How can an antibody grip a surface where acids, bases and greasy side chains sit close together, so that a group suited to one neighbour may be unwelcome to the next? That is the problem posed by this patch of helices and loops on the Thoeris protein ThsB, a TIR-like domain-containing protein.

Target sequence: MKLTNQLHRHYNLYLSCAWNYNSMNKDLHDLLGAREDFRYRSIYLSPQHAVFQTNDERKIYESIRSKIKFCDAVIMLCGVYSNYSRWINKEIIACKDELNIPLIAVQRFDANRTSQVMKENADVIVNWQADEIIAAIIQHANKK

Starting antibody Fv: VH: EVKLLESGPGLVAPSESLSITCTISGFSLKKRGVSWIRQPPGKGLEWLGVIYRLGRKDFNSLFKSRLSITRDNSKSQVFLEMDSLQTDDTAMYYCAKLEYGRGFKYWGQGTSVTVSS VL: EIVMTQSPKFMSTSIGDRVNITCKATQNIYEYLTWYQQKPGQSPQALIFLASKRFTGVPARFTGSGSGTDFTLTINNVKSEDLADYFCLQNDLAPLTFGSGTKLEIK

Co-folded model of the target and the binder:
């Protein structure tokens, strides 16, 4: 696959619920949006979604899985797990155990904050730089 | 059914090397990593290191210069090698399956290693 | 690396009692704390994950609490089969680290 075709491709990206931390999803969009040659659509669970208010583990999993199923990659934010571990674990299971969807972990914080669960499951861990994130998306999403 | 089984030499002379094999079944090494943990007699547990599902590794800094962790995915085996053994390396050695941030649910039965002349 | 300070090191108790075992981390590990039971001659058995959630099959008398740096395992209505060593594990950051252990004896 030629690099030019891969850059013009429209990527469907699942944004982990971890990006809801301090509205860092906006920061991600600003970072990637500065690259006019990279096209993507974000798929995510809105903060108001019922999965954040239920104890039904199966319903949570199926809601997450249904969103990830149609994505080219899952983009995770490292270092902010305490309020999201329940959902992050299900995102990981859906993409790595069931669906075989690339998991790209982004280190915005110090590398010493990258959790064992991210090291265990991520296909790649990248720094908070648009070029690194985009290259990882292109490389891993086109290995289908 | 997830199972792990350690196989090691039992007795090792000081300054020699240790090699232990963890044979797994019920999961794929391509999908889940394996950690090594040891327990000296009458003492607590010491985490030694890990090989993640994609082959990346982390080591306990106290042992890093002496440890090697490798695997053979086709044989469902993980290997621990440790150099320059001393008597205080005497311990029960375990392998354990990684669980999605849940610690270790599945452990092997362990293999006893004694370092003695 | 994260040091886990576990206390007490030794506890002698009676059947029916309530026992608290604590682990304290040198830094925030959120809820990434796992509790283990180890009976003599056996491999560790997992009790609690994510600080407070029981693994399937673990009796309800075992409960975990805490977050951040301070964690507690509570054993309610202690039974004779609870004679064991108990350990915490932080599994937030590699290198993973265990507490030093608590030996529980039944009078």
């Amino acid at each position: 696959m030629k690099l030019t075709n891969q850059l013009h491709r429209h990527y469907n990206l699942y944004l982990s619920c971890a990006w809801n931390y301090n509205s860092m999803n906006k920061d991600l969009h600003d970072l990637l949006g500065a690259r006019e040659d990279f096209r993507y659509r974000s798929i995510y669970l809105s903060p108001q979604h019922a999965v954040f208010q239920t104890n039904d583990e199966r319903k949570i999993y199926e809601s997450i899985r249904s969103k990830i199923k149609f994505c080219d990659a899952v983009i995770m934010l490292c270092g902010v797990y305490s309020n999201y571990s329940r959902w992050i674990n299900k995102e990981i299971i859906a993409c790595k155990d069931e669906l075989n969807i690339p998991l790209i972990a982004v280190q915005r914080f110090d590398a010493n904050r990258t959790s064992q669960v991210m090291k265990e499951n991520a296909d790649v861990i990248v720094n908070w730089q648009a070029d690194e994130i985009i290259a990882a998306i292109i490389q891993h999403a086109n290995k289908k | 059914e997830v199972k792990l089984l350690e196989s090691g030499p039992g007795l090792v002379a000081p300054s020699e090397s240790l090699s232990i094999t963890c044979t797994i079944s019920g999961f794929s090494l391509k999908k889940r990593g394996v950690s090594w943990i040891r327990q000296p007699p009458g003492k607590g547990l010491e985490w030694l290191g890990v090989i993640y599902r994609l082959g990346r590794k982390d080591f306990n800094s106290l042992f890093k210069s002496r440890l090697s962790i490798t695997r053979d995915n086709s044989k469902s085996q993980v290997f621990l090698e440790m150099d320059s053994l001393q008597t205080d390396d005497t311990a029960m050695y375990y392998c354990a399956k990684l669980e999605y941030g849940r610690g270790f649910k599945y452990w092997g039965q362990g293999t006893s290693v004694t370092v003695s002349s | 690396e994260i040091v886990m300070t576990q206390s007490p090191k030794f506890m002698s108790t009676s059947i029916g009692d309530r026992v608290n075992i604590t682990c304290k981390a040198t830094q925030n590990i959120y809820e990434y704390l796992t509790w283990y039971q180890q009976k003599p001659g056996q491999s560790p058995q997992a009790l609690i994950f994510l600080a407070s959630k029981r693994f399937t099959g673990v009796p309800a008398r075992f409960t975990g609490s805490g977050s951040g740096t301070d964690f507690t395992l509570t054993i309610n209505n202690v039974k004779s089969e609870d004679l064991a060593d108990y350990f915490c594990l932080q599994n937030d950051l590699a290198p993973l680290t265990f507490g030093s252990g608590t030996k529980l004896e039944i009078k």

All structures and all changes in binding are computed, and none is confirmed by measurement. Antibody residues are marked HC (heavy chain) or LC (light chain) and numbered sequentially along each chain; unmarked residues belong to the target. Each mutant is built on and compared with the baseline, the best design so far.

Q: What happens with arginine in place of HC Lys31 and tyrosine in place of LC Asp92?

A: The pair is predicted to boost binding greatly and becomes the baseline. In CDR-L3, LC Tyr92 keeps the backbone hydrogen bond to the target's Gln116 and adds packing against Tyr81 and Ser115. Neither residue at HC 31 makes a lasting contact, so tyrosine is the likelier contributor, though this mutant cannot separate the two.

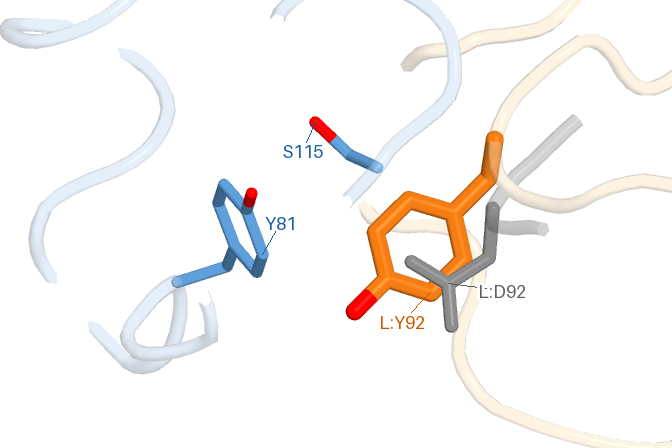
Tyrosine (orange) in place of LC Asp92 (gray), with target Tyr81 and Ser115 (blue). These views use one predicted model apiece and draw its polar contacts as dashes; only those that persist from model to model count as bonds in the text.

Q: What about arginine in place of HC Gly101, in CDR-H3?

A: This mutant is expected to be a weaker binder and is set aside. Glycine's backbone hydrogen bonds to Glu120, whereas arginine lies against Tyr81. The antibody shifts, and HC Arg53 trades its bonds to Asn121, Ala122 and Asp123 for a salt bridge with Asp97. The long side chain may not fit the original arrangement.

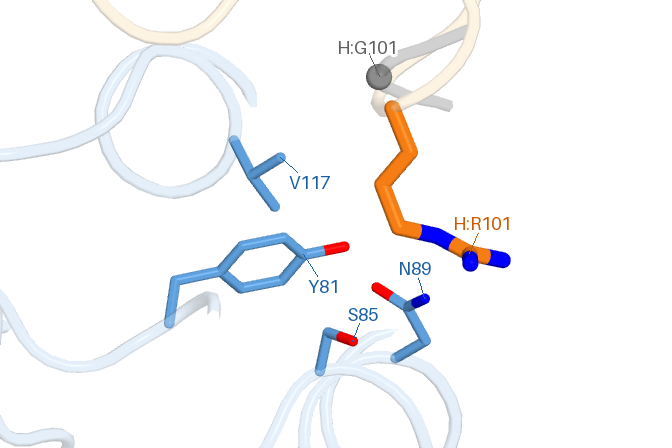
Arginine in place of HC Gly101 near target Tyr81, Ser85, Asn89 and Val117, with the baseline overlaid on the new pose.

Q: How do serine in place of HC Leu98 and leucine in place of HC Gly101 fare?

A: Predicted binding is about the same, so the baseline stays. HC Ser98 hydrogen bonds to Glu120, where leucine only packs. HC Leu101 gives up the backbone bond to Glu120 but touches Asn89, Ile93 and Val117. These gains and losses may cancel.

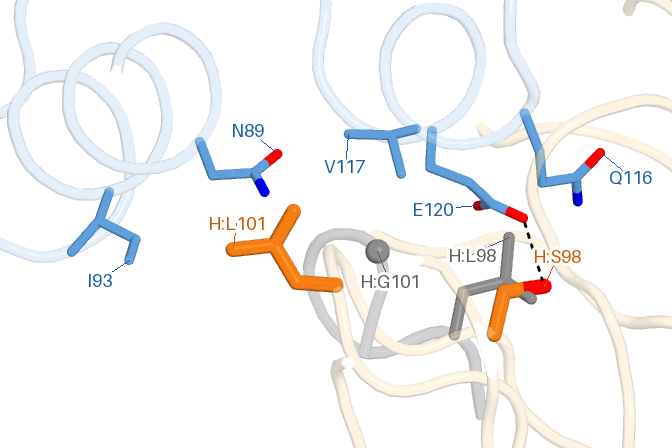
Serine in place of HC Leu98 and leucine in place of HC Gly101, with target Asn89, Ile93, Val117 and Glu120.

Q: And phenylalanine in place of HC Gly101?

A: It is predicted to diminish binding, and glycine remains. The ring reaches the same residues as leucine and likewise forfeits the Glu120 bond, while LC Tyr92 loses contact with Tyr81. The added nonpolar contact apparently does not repay those losses.

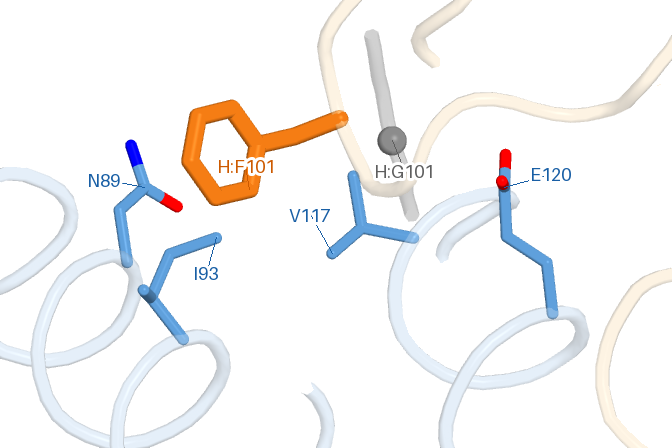
Phenylalanine in place of HC Gly101, with target Asn89, Ile93, Val117 and Glu120.

Q: What does aspartate in place of HC Leu98 do?

A: Expected binding hardly changes, and the mutation is not kept. Aspartate still rests against Glu120, now bringing two negative charges together. A new salt bridge between LC Lys53 and the target's Glu57 may help offset the repulsion.

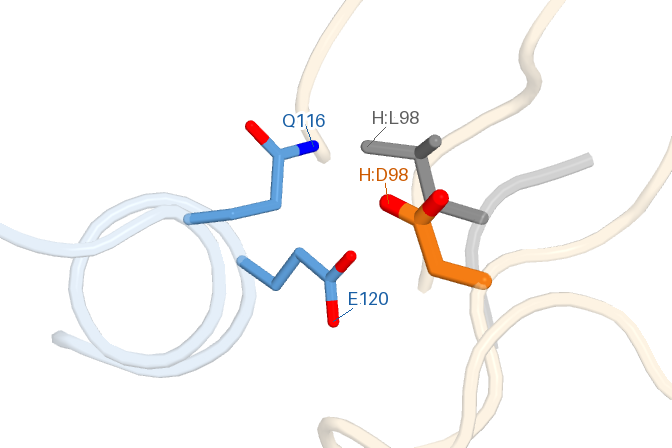
Aspartate in place of HC Leu98, with target Gln116 and Glu120.

Q: What follows from phenylalanine in place of both HC Leu98 and LC Tyr32?

A: The mutant is expected to be a much weaker binder and is dropped. In the baseline, HC Leu98 touches Glu120, while LC Tyr32 hydrogen bonds to Asn89 and lies against Asn89 and Val117. The mutant has no reliable bound structure, so crowding at one position and a missing hydroxyl at the other are only possible causes.

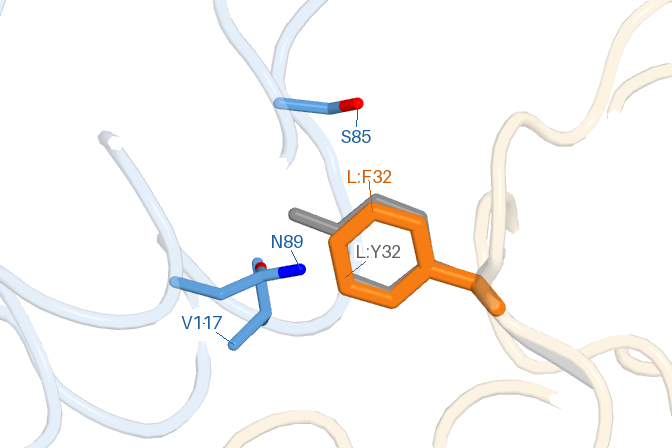
Phenylalanine in place of LC Tyr32, overlaid on the baseline pose, with target Ser85, Asn89 and Val117.

Q: How does glutamine in place of LC Tyr30 compare?

A: The prediction is essentially level, so tyrosine stays. Its ring, in CDR-L1, covers Tyr81, Ser82 and Ser85. Glutamine retains the first two contacts and hydrogen bonds to the Ser82 backbone, suggesting that a ring is optional here.

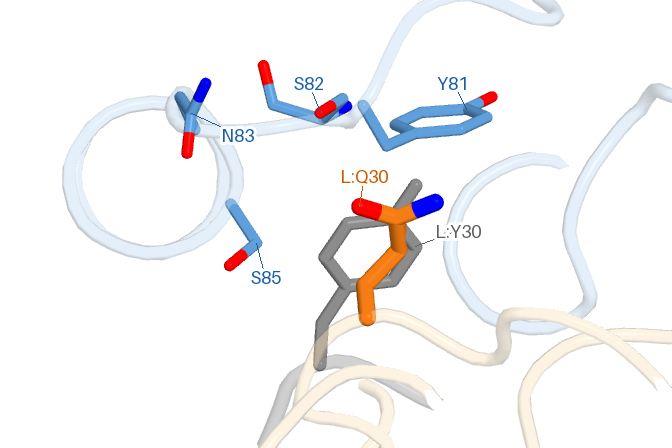
Glutamine in place of LC Tyr30, with target Tyr81, Ser82, Asn83 and Ser85.

Q: What about arginine in place of HC Tyr100?

A: This mutation is predicted to boost binding and joins the baseline. Tyrosine rests against Asp97 and Asn121. Arginine keeps the Asn121 contact, forms a salt bridge with Asp97, and hydrogen bonds through its backbone to Glu120 and Asn121. A positive charge probably suits the target's carboxylate better than a neutral ring does.

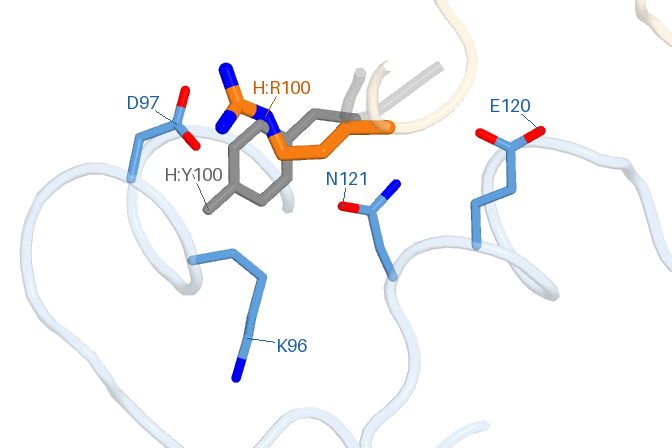
Arginine in place of HC Tyr100, with target Lys96, Asp97, Glu120 and Asn121.

Q: What happens with tryptophan in place of HC Tyr52?

A: Binding is predicted to diminish sharply, and the baseline stands. This CDR-H2 tyrosine hydrogen bonds to Gln116 and fits against Gln116, Lys119 and Glu120. Tryptophan is larger and lacks the hydroxyl. Either could matter, but the mutant cannot be placed on the target with confidence.

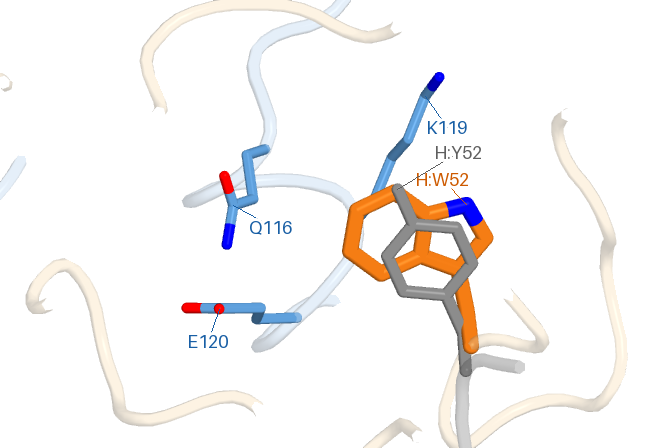
Tryptophan in place of HC Tyr52, with target Gln116, Lys119 and Glu120.

Q: And tryptophan in place of HC Leu54, in the same loop?

A: The mutant is expected to bind about equally well and is not adopted. Leucine only grazes Ala122, Asp123 and Val124. Tryptophan spreads over Lys119, Asp123, Val124 and Ile125 and hydrogen bonds to the Lys119 backbone. However, HC Tyr52 loses packing with Gln116 and HC Arg53 loses its bond to Asn121, which may erase the benefit.

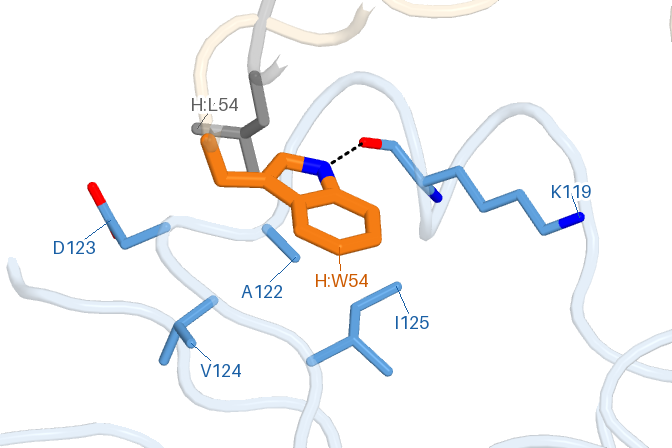
Tryptophan in place of HC Leu54, with target Lys119 and Ala122 through Ile125.

Q: What does aspartate in place of LC Tyr92, the starting residue restored, do?

A: It is predicted to diminish binding greatly, so tyrosine is retained. The backbone bond to Gln116 survives, but the packing against Tyr81 and Ser115 disappears. This isolates one half of the first mutant and supports a major role for the ring.

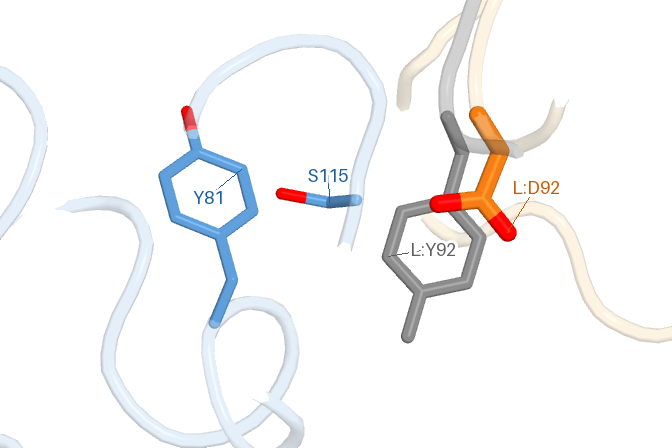
Aspartate in place of LC Tyr92, with target Tyr81 and Ser115.

Q: How does tyrosine in place of HC Arg32, in CDR-H1, fare?

A: This mutant is expected to be a stronger binder and becomes the baseline. The arginine pairs with Asp97 in the starting design but has no stable partner by this stage. Tyrosine hydrogen bonds to Asp97, and HC Arg31 now reaches the Lys96 backbone, although HC Arg102 loses a salt bridge to Asp97. With HC Arg100 already at that carboxylate, a neutral donor may fit better than another cation.

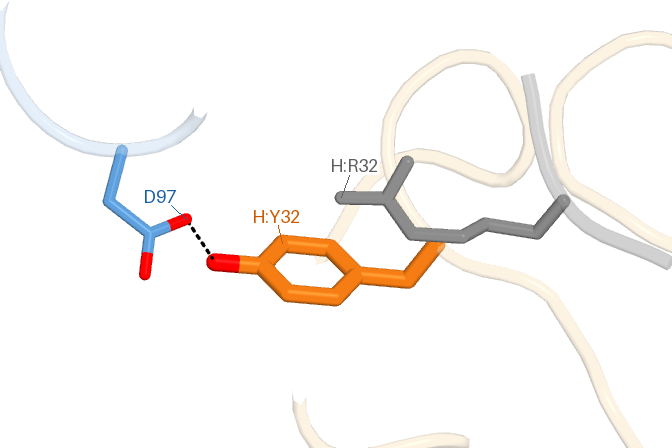
Tyrosine in place of HC Arg32, with target Asp97.

Q: What about glycine in place of HC Tyr32?

A: Predicted binding falls steeply, and the mutation is discarded. Glycine has no side chain to reach Asp97. HC Arg100 also loses contact with Ile93, and HC Arg102 its packing with Asn89, so the tyrosine may help position CDR-H3 as well.

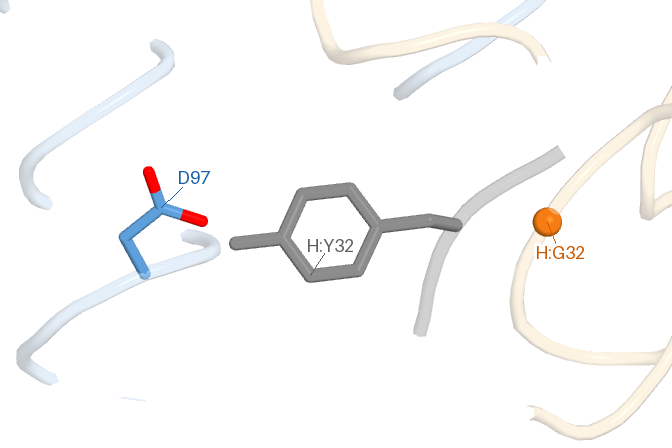
Glycine in place of HC Tyr32, with target Asp97.

Q: What follows from glutamate in place of HC Arg100?

A: A far weaker binder is expected, so arginine stays. Arginine lies along Ile92, Ile93 and Lys96, pairs with Asp97 and hydrogen bonds to Asn121. Glutamate keeps only a backbone bond to Glu120 and puts a negative charge beside Asp97, which also loses its bond to HC Tyr32. Repulsion and lost packing probably both contribute.

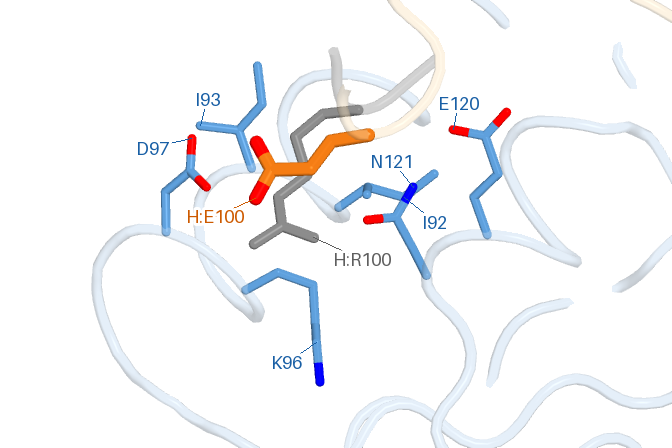
Glutamate in place of HC Arg100, with target Ile92, Ile93, Lys96, Asp97, Glu120 and Asn121.

Q: How does tyrosine in place of both HC Asp58 and HC Arg100 compare?

A: The pair is predicted to diminish binding severely and is not kept. It removes two salt bridges, from HC Asp58 to Lys119 and from HC Arg100 to Asp97, and no trustworthy pose emerges. Earlier baselines dock with HC Tyr100, which casts suspicion on HC Tyr58, but that mutation is not tested alone.

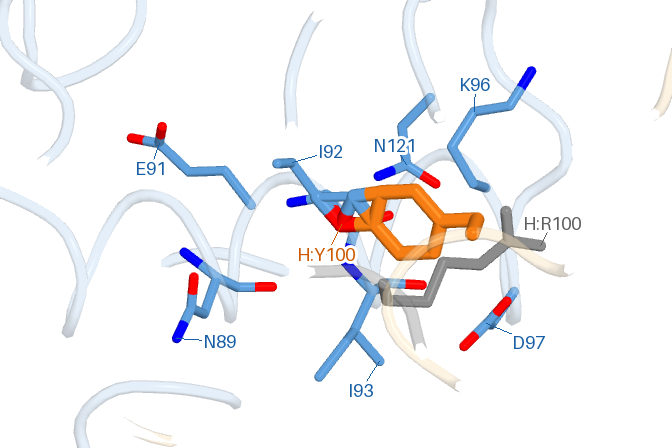
Tyrosine in place of HC Arg100, with target Asn89, Ile92, Ile93, Lys96, Asp97 and Asn121.

Q: What happens with phenylalanine in place of HC Arg53 and aspartate in place of LC Lys53?

A: Together they are predicted to boost binding, and both enter the baseline. HC Arg53 pairs with Asp123 but sits near the positive Lys96; phenylalanine instead lies across Glu120, Asn121, Ala122 and Asp123. In CDR-L2, LC Lys53 pairs with Glu57 but sits near Arg86; aspartate forms a salt bridge with that arginine. Each mutation removes a like-charge encounter, a plausible benefit, though their separate shares are unknown.

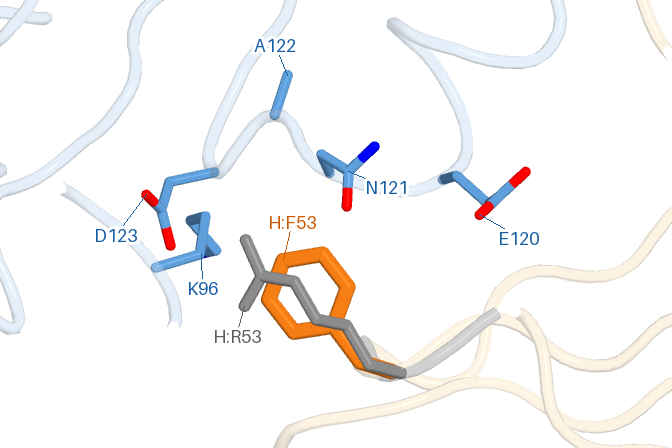
Phenylalanine in place of HC Arg53, with target Lys96 and Glu120 through Asp123.

Q: What about asparagine in place of HC Tyr52 and glutamate in place of HC Asp58?

A: Expected binding is much the same, and the baseline holds. Asparagine gives up tyrosine's packing and its bond to Gln116 but hydrogen bonds to the Lys119 backbone. The longer glutamate keeps the Lys119 salt bridge and takes over bonding to Gln116, so one mutation may compensate for the other.

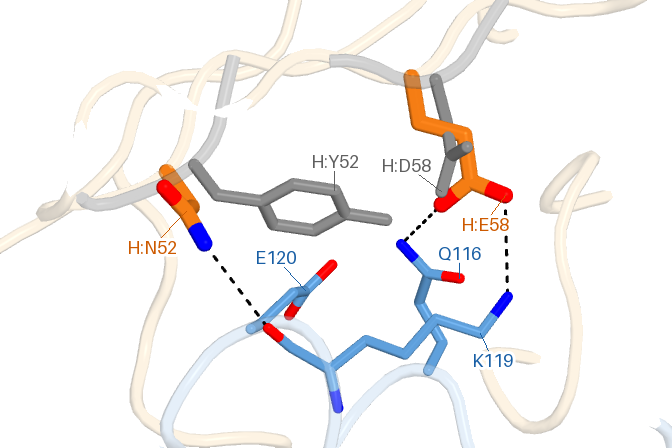
Asparagine in place of HC Tyr52 and glutamate in place of HC Asp58, with target Gln116, Lys119 and Glu120.

The best design overall carries HC Arg31, HC Tyr32, HC Phe53, HC Arg100, LC Asp53 and LC Tyr92, and is expected to be a much stronger binder than the starting antibody.

Final sequence: VH: EVKLLESGPGLVAPSESLSITCTISGFSLKRYGVSWIRQPPGKGLEWLGVIYFLGRKDFNSLFKSRLSITRDNSKSQVFLEMDSLQTDDTAMYYCAKLERGRGFKYWGQGTSVTVSS VL: EIVMTQSPKFMSTSIGDRVNITCKATQNIYEYLTWYQQKPGQSPQALIFLASDRFTGVPARFTGSGSGTDFTLTINNVKSEDLADYFCLQNYLAPLTFGSGTKLEIK

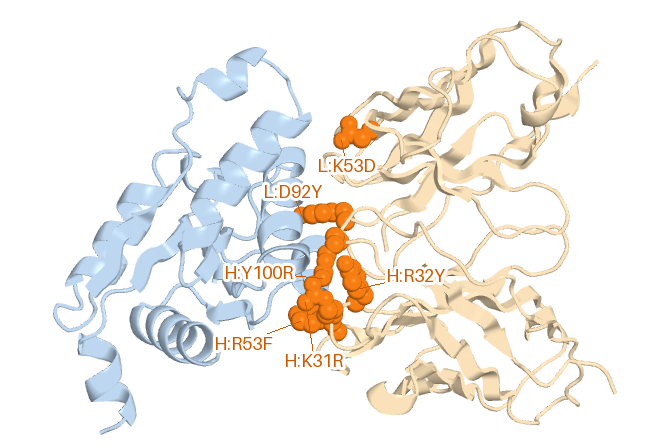
The final complex, with the target pale blue, the antibody pale orange and side chains that differ from the start as orange spheres.

Against this target, the predictions most clearly favor an aromatic ring at LC 92 against Tyr81 and Ser115, together with two partners for Asp97: a long cation at HC 100 and a tyrosine hydrogen bond donor at HC 32. They also support an acid at HC 58 facing Lys119 and a hydrogen bond to Gln116, supplied by HC Tyr52 or HC Glu58. A neutral ring at HC 53 and an acid at LC 53 facing Arg86 are favored as a pair. LC 30 and HC 54 tolerate the changes tried, as HC 98 does for smaller polar residues, without a predicted gain.

The predictions argue against an acid at HC 100 or LC 92, glycine at HC 32, tryptophan at HC 52, and arginine or phenylalanine at HC 101. They also disfavor paired phenylalanines at HC 98 and LC 32, and paired tyrosines at HC 58 and HC 100. A side chain that touches more of the target is not necessarily favored, so each new contact needs weighing against those its neighbours lose.